A proline, set in a loop between an asparagine and an aspartate, marked the middle of the site on the target, an inner spore coat protein from Bacillales. Facing it was a helical minibinder of 66 residues. All structures and effects on binding here were computed, not measured, and may be mistaken.

Target sequence: MNYFQRNPAYYHTPYGTYNYWQYPNDQYPNRQNNVDVTIFSESLGAYRQLLKDASNVLNHLADSKTFAAQVMGAAQVSNQKEVDHLIKSLGVKSDFEVSYNPDGIHLKFWAHVKGSECCKLDMAIRWR

Starting binder: MSEEVEKILLERLEKEFEKIDEDDDEAYNKAWQRFYEIAKSMGGSYREAWRLWVKARRRIRERRAS

In the starting model, the binder's second helix placed Trp32 against the target's Asn101 and Pro102. From its third helix, Trp50 and Trp53 also met Pro102, while Tyr46 lay along target residues Ala75 to Ser78. Each trial mutated the best design so far, called the template, and was compared with it.

Trial 1, E26D, was predicted to be neutral. On the binder's second helix, Glu26 had formed a salt bridge with the target's Lys108 while sitting near the like charge of Asp122. The shorter aspartate kept the bridge without that close approach, and binder Tyr28 picked up contacts with the target's Asn101 and Asp103. These changes brought no clear advantage, and the template stayed as it was.

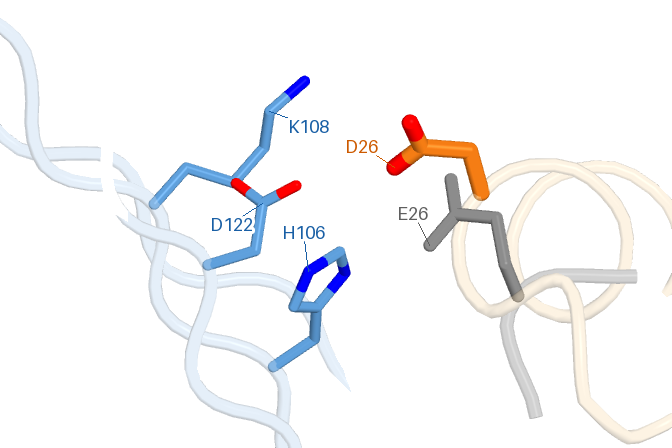
E26D, with the old side chain in gray, the new one in orange and the target's His106, Lys108 and Asp122 in blue. Each close-up shows one of several predicted models, with close polar atoms joined by dashes; the text counts only contacts that most of the models share.

In trial 2, W32K was computed to be highly unfavorable. The tryptophan had rested against the target's Asn101 and Pro102, and with lysine the binder could not be placed reliably. Aromatic faces stack well on proline rings, so a flexible, charged chain was probably a poor substitute. The binder kept Trp32.

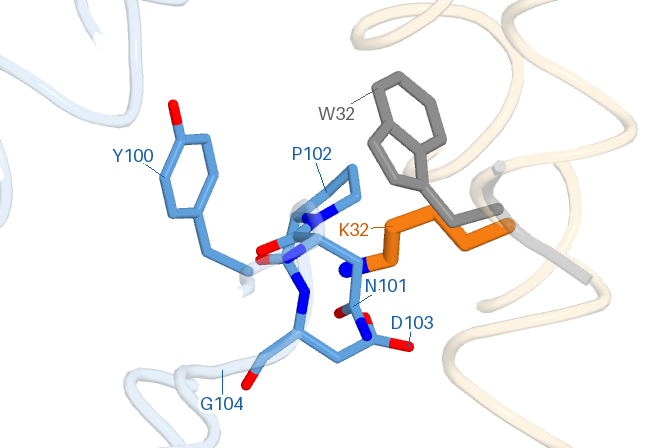
W32K laid onto the template's pose, near target residues Tyr100 to Gly104.

Trial 3 combined E22I+Y46L+R47F and was predicted to impair binding severely. In the binder, loop residue Glu22 had no lasting target contact and Arg47 only grazed the target's Val77, whereas Tyr46 had hydrogen-bonded to the target backbone at Ala75 and covered Gln76 to Ser78. No dependable complex emerged, and the set was dropped. Losing the tyrosine was a plausible cause, though the mutations were not tested separately.

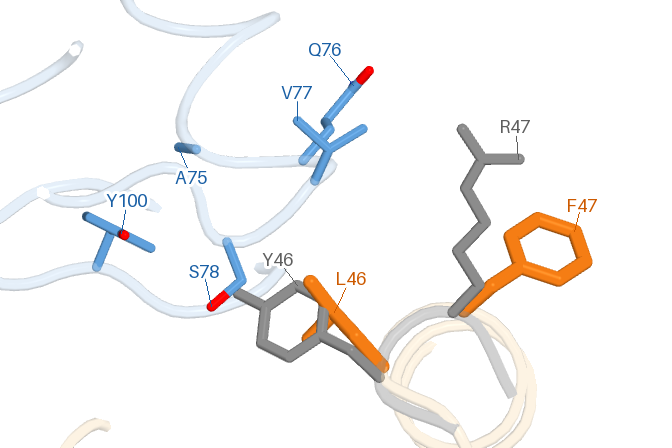
Y46L+R47F laid onto the template's pose, beside target residues Ala75 to Ser78.

With W53Y, in trial 4, the design was much more likely to bind, by the model. Like the tryptophan, the tyrosine lay against the target's Pro102 and hydrogen-bonded to Asp103, but it also packed against that aspartate, which binder Arg57 ceased to do. The binder's Val54 now reached Pro102, and its Gln33 bonded to the backbone of target Tyr100. The smaller ring may have let the helices settle more snugly while still offering a hydrogen-bond donor. This design became the template.

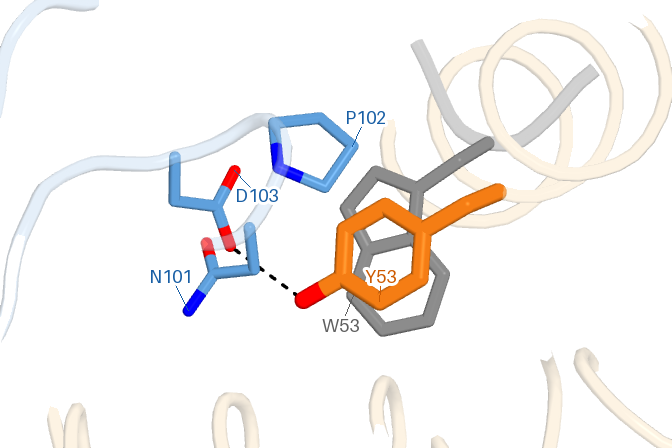
W53Y with the target's Asn101, Pro102 and Asp103.

Y46R, in trial 5, was predicted to be strongly deleterious. Arginine still touched the target's Gln76 and Val77, and it replaced the hydrogen bond to Ala75 with bonds to the Gln76 backbone and Ser78. However, binder Trp50 lost its contact with Ala75 and Gln76. New polar bonds apparently could not make up for a flat ring and the packing around it, so the mutation was discarded.

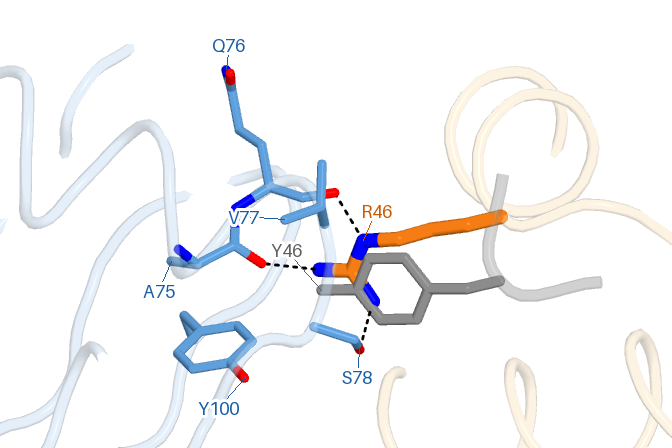
Y46R beside target residues Ala75 to Ser78 and Tyr100.

Trial 6 introduced Y28Q, which was computed to be unfavorable. On the binder's second helix, Tyr28 had only brushed the target's Asp103, and glutamine made similarly faint contact with Asp103 and Arg126. The cost may have been indirect: although binder Trp50 gained contact with target Tyr100, binder Gln33 lost its bond to that residue, and binder Asn29 let go of the target's Ser99 and His106. The tyrosine was retained.

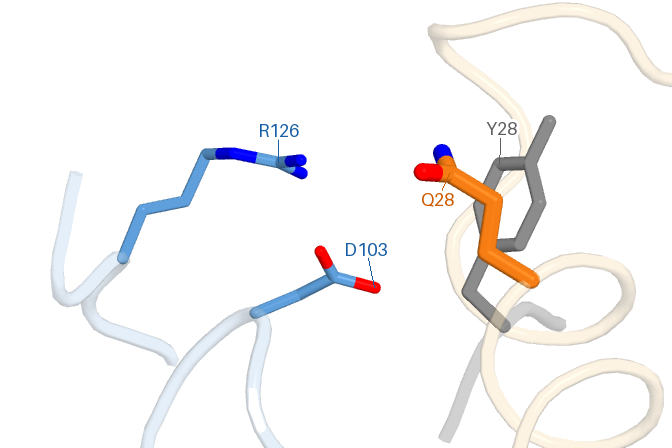
Y28Q with the target's Asp103 and Arg126.

In trial 7, Y53M was predicted to be very harmful. The tyrosine had both packed and hydrogen-bonded at the target's Pro102 and Asp103, and the methionine variant had no trustworthy placement. Methionine is hydrophobic but has neither a ring nor a side-chain donor, features that tryptophan and tyrosine share. One or both probably mattered, and the template kept Tyr53.

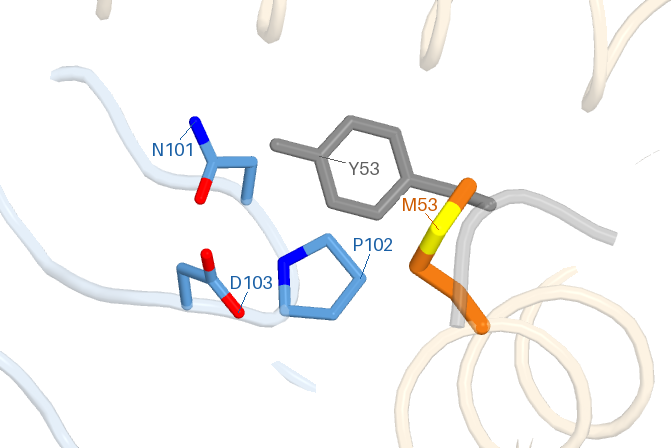
Y53M near the target's Asn101, Pro102 and Asp103.

Trial 8, D25Q+W50V+V54I, left the design far less likely to bind, by the model. Binder Asp25 had formed a salt bridge with target Arg126, whereas the neutral glutamine merely skimmed Ala124. Binder Trp50 had spanned the target's Ala75, Gln76, Asn101 and Pro102, but valine reached only the proline. Isoleucine at binder position 54 lost Pro102 and scarcely met target Arg128, and the whole binder shifted. Removing the broad tryptophan seemed the likeliest cause, although it was not isolated. None of these mutations was kept.

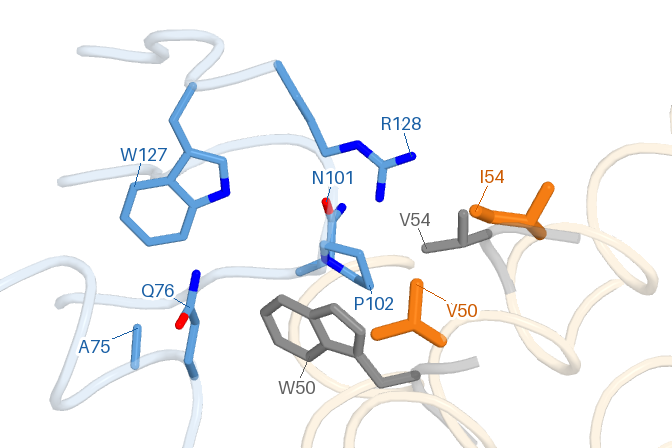
W50V+V54I with the target's Ala75, Gln76, Asn101, Pro102, Trp127 and Arg128.

D21P+Q33K+Y46F, in trial 9, was predicted to improve binding. Binder position 21, in a loop, had no stable target contact before or after, and Lys33 gave up the glutamine's bond to target Tyr100. Phenylalanine, lacking a hydroxyl, lost the bond to target Ala75 but still covered Gln76 to Ser78. Binder Trp50 gained Tyr100, while the binder's Asn29 and Val54 shed some contacts. These changes did not clearly explain the gain or single out a mutation, but they suggested that the hydroxyl at position 46 was dispensable. All three mutations entered the template.

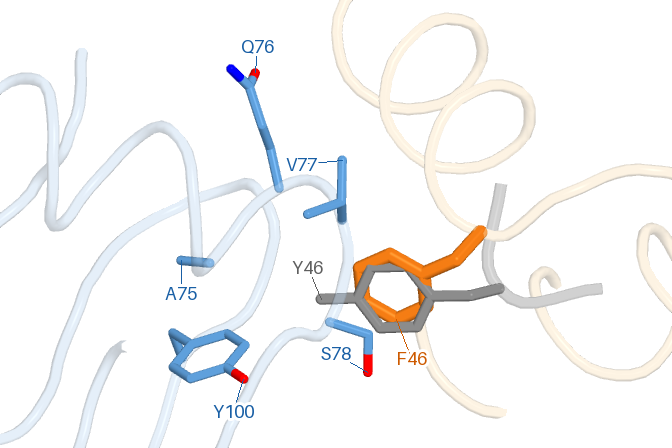
Y46F beside target residues Ala75 to Ser78 and Tyr100.

Trial 10 made F46K, computed to be very unfavorable. Of the target's Gln76, Val77 and Ser78, lysine held only the valine. The binder moved, its Asn29 gaining the target's Ser99 and Tyr100 as its Trp50 came away from Ala75, Tyr100 and Asn101. As with arginine, a long cationic chain seemed unable to seat the third helix as a ring did. Phe46 stayed in the template.

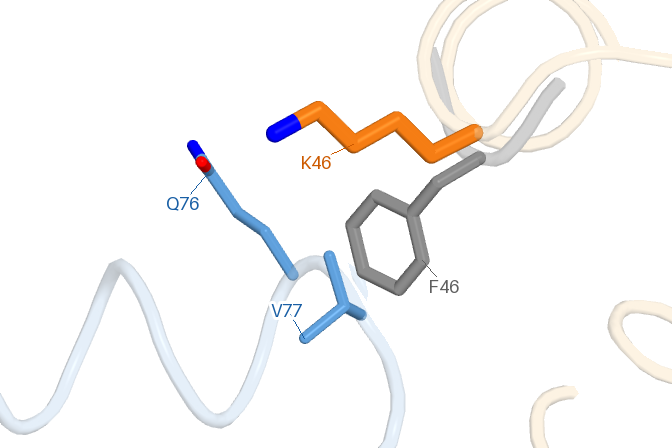
F46K with the target's Gln76 and Val77, the template laid onto the new pose.

In trial 11, Y28L+F46D+Y53F was predicted to be deleterious. Binder position 28 traded a light touch on target Asp103 for one on Asn101, and Asp46 retained only target Val77. Binder Phe53 lay on Asn101 and Pro102 but had no hydroxyl to bond with Asp103. The binder again shifted and its Trp50 lost contacts. The missing ring at 46 and the missing donor at 53 could each have contributed, and the template was unchanged.

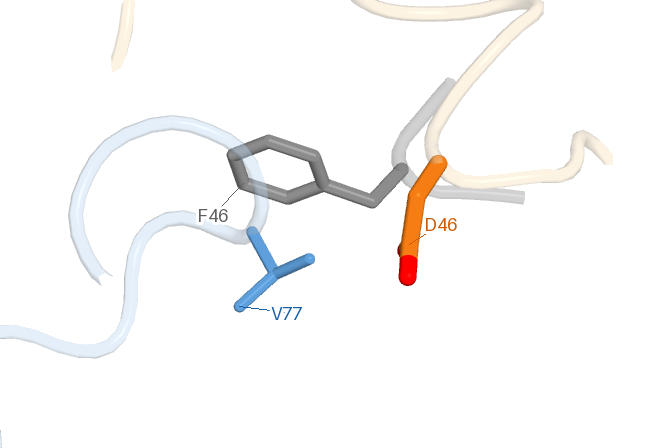
F46D with the target's Val77, the template laid onto the new pose.

F46T, in trial 12, was predicted to impair binding. The short, branched threonine hardly reached the target's Gln76 and Val77, which phenylalanine had covered. In the altered pose, binder Glu26 gained a salt bridge with target Lys108, but binder Trp50 again parted from the target's Ala75, Tyr100 and Asn101. This recurring loss suggested that the ring at 46 helped position the tryptophan one helical turn away. Threonine was not adopted.

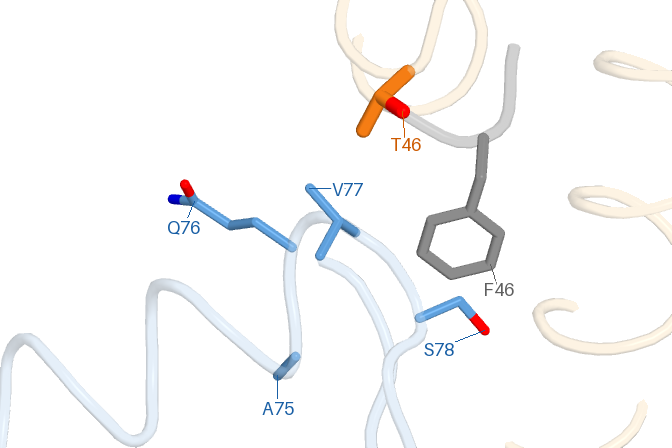
F46T beside target residues Ala75 to Ser78.

Trial 13 brought N29D, which was predicted to be beneficial. On the binder's second helix, asparagine and aspartate both hydrogen-bonded to the target's Asn101, so the contacts did not account for the difference. Aspartate has nearly the same shape, and its charge might make it a better acceptor for the target's amide. The mutation was carried forward.

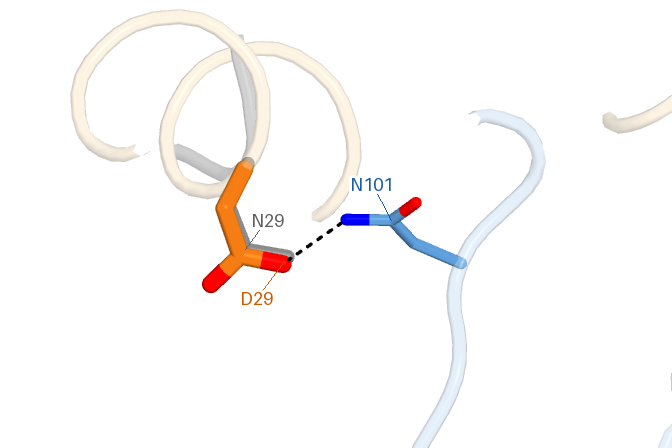
N29D with the target's Asn101.

In trial 14, K55L was predicted to be harmless but no help. Neither lysine nor leucine at this position on the binder's third helix made sustained contact with the target, so the added hydrophobic surface presumably had nothing there to cover. The template kept its lysine.

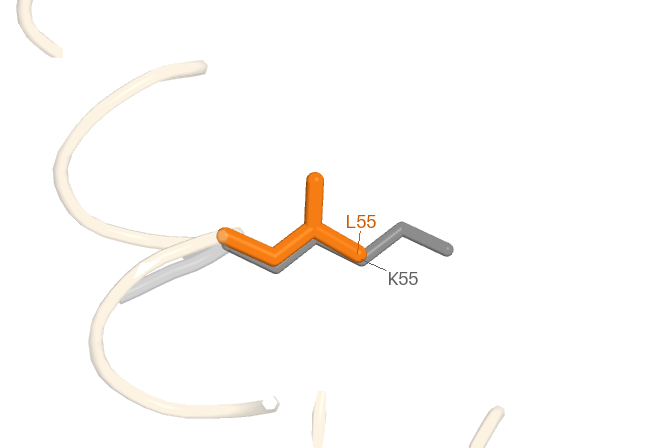
K55L, with no target residue near enough to be drawn.

Trial 15, D29M+F46A+Y53K, was computed to be strongly unfavorable. The mutations removed the carboxylate bonded to the target's Asn101, the ring lying on Gln76 to Ser78, and the ring at Pro102 and Asp103. The model found no convincing arrangement for the complex, and the variant was set aside. The result agreed with earlier losses at binder positions 46 and 53 but said little about methionine at 29.

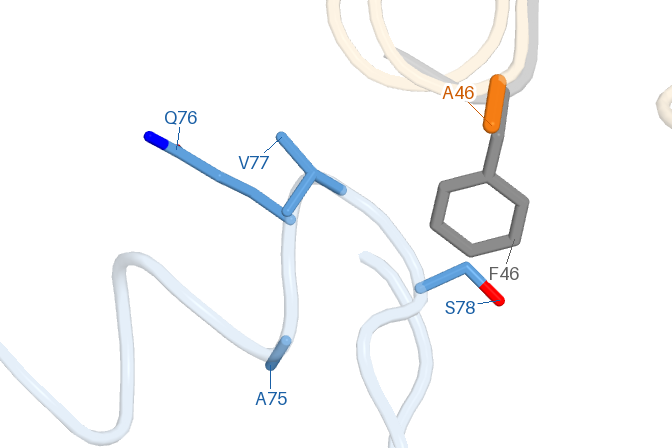
F46A laid onto the template's pose, beside target residues Ala75 to Ser78.

W32L+F46I+W50T, in trial 16, was predicted to impair binding greatly. Binder Trp32 had met the target's Asn101 and Pro102, binder Phe46 had covered Gln76 to Ser78, and binder Trp50 had linked those stretches while also touching target Trp127. With these rings gone, no reliable pose remained. Smaller side chains probably could not supply the same broad surface, though their separate effects were unknown. The template stood.

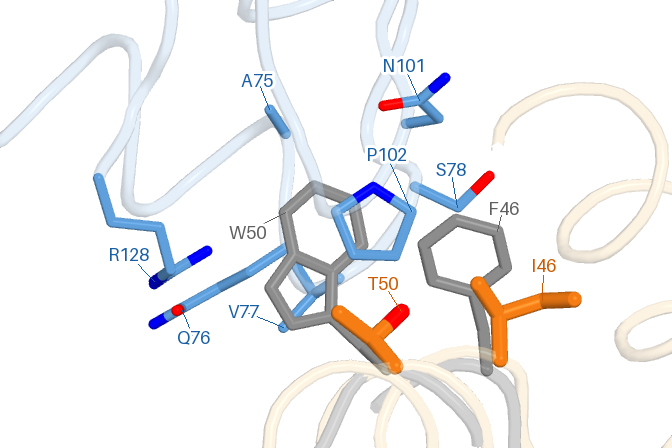
F46I+W50T laid onto the template's pose, with target residues Ala75 to Ser78, Asn101, Pro102 and Arg128.

The best design overall came from trial 13 and carried D21P+N29D+Q33K+Y46F+W53Y. By the model, it was far more likely to bind than the starting design, and its interface was predicted with confidence.

Final binder: MSEEVEKILLERLEKEFEKIPEDDDEAYDKAWKRFYEIAKSMGGSFREAWRLYVKARRRIRERRAS

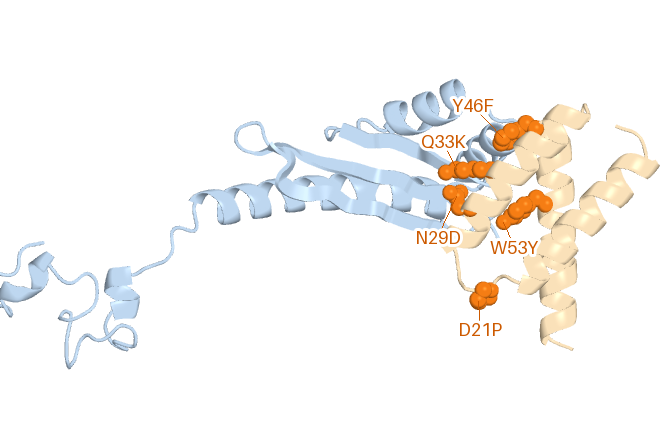
The final complex, with the target in pale blue, the binder in pale orange and side chains that differ from the start as orange spheres.

Against this target, the predictions favored aromatic side chains gathered around Pro102. On the binder, that meant tryptophan at 32, tyrosine at 53 to pack there and hydrogen-bond to target Asp103, and tryptophan at 50 to reach across to the target's Ala75 and Gln76, although position 50 was only changed alongside others. Binder position 46 called for a ring over the target's Gln76 to Ser78, and phenylalanine sufficed.

Around this core, the predictions preferred aspartate to asparagine at binder position 29, and tyrosine to glutamine at 28. The final model also held salt bridges from binder Asp25 to target Arg126 and from binder Arg57 to target Asp103, neither tested alone. The changes to avoid, by these predictions, were charged, small or aliphatic replacements for the core rings, even where they brought new hydrogen bonds.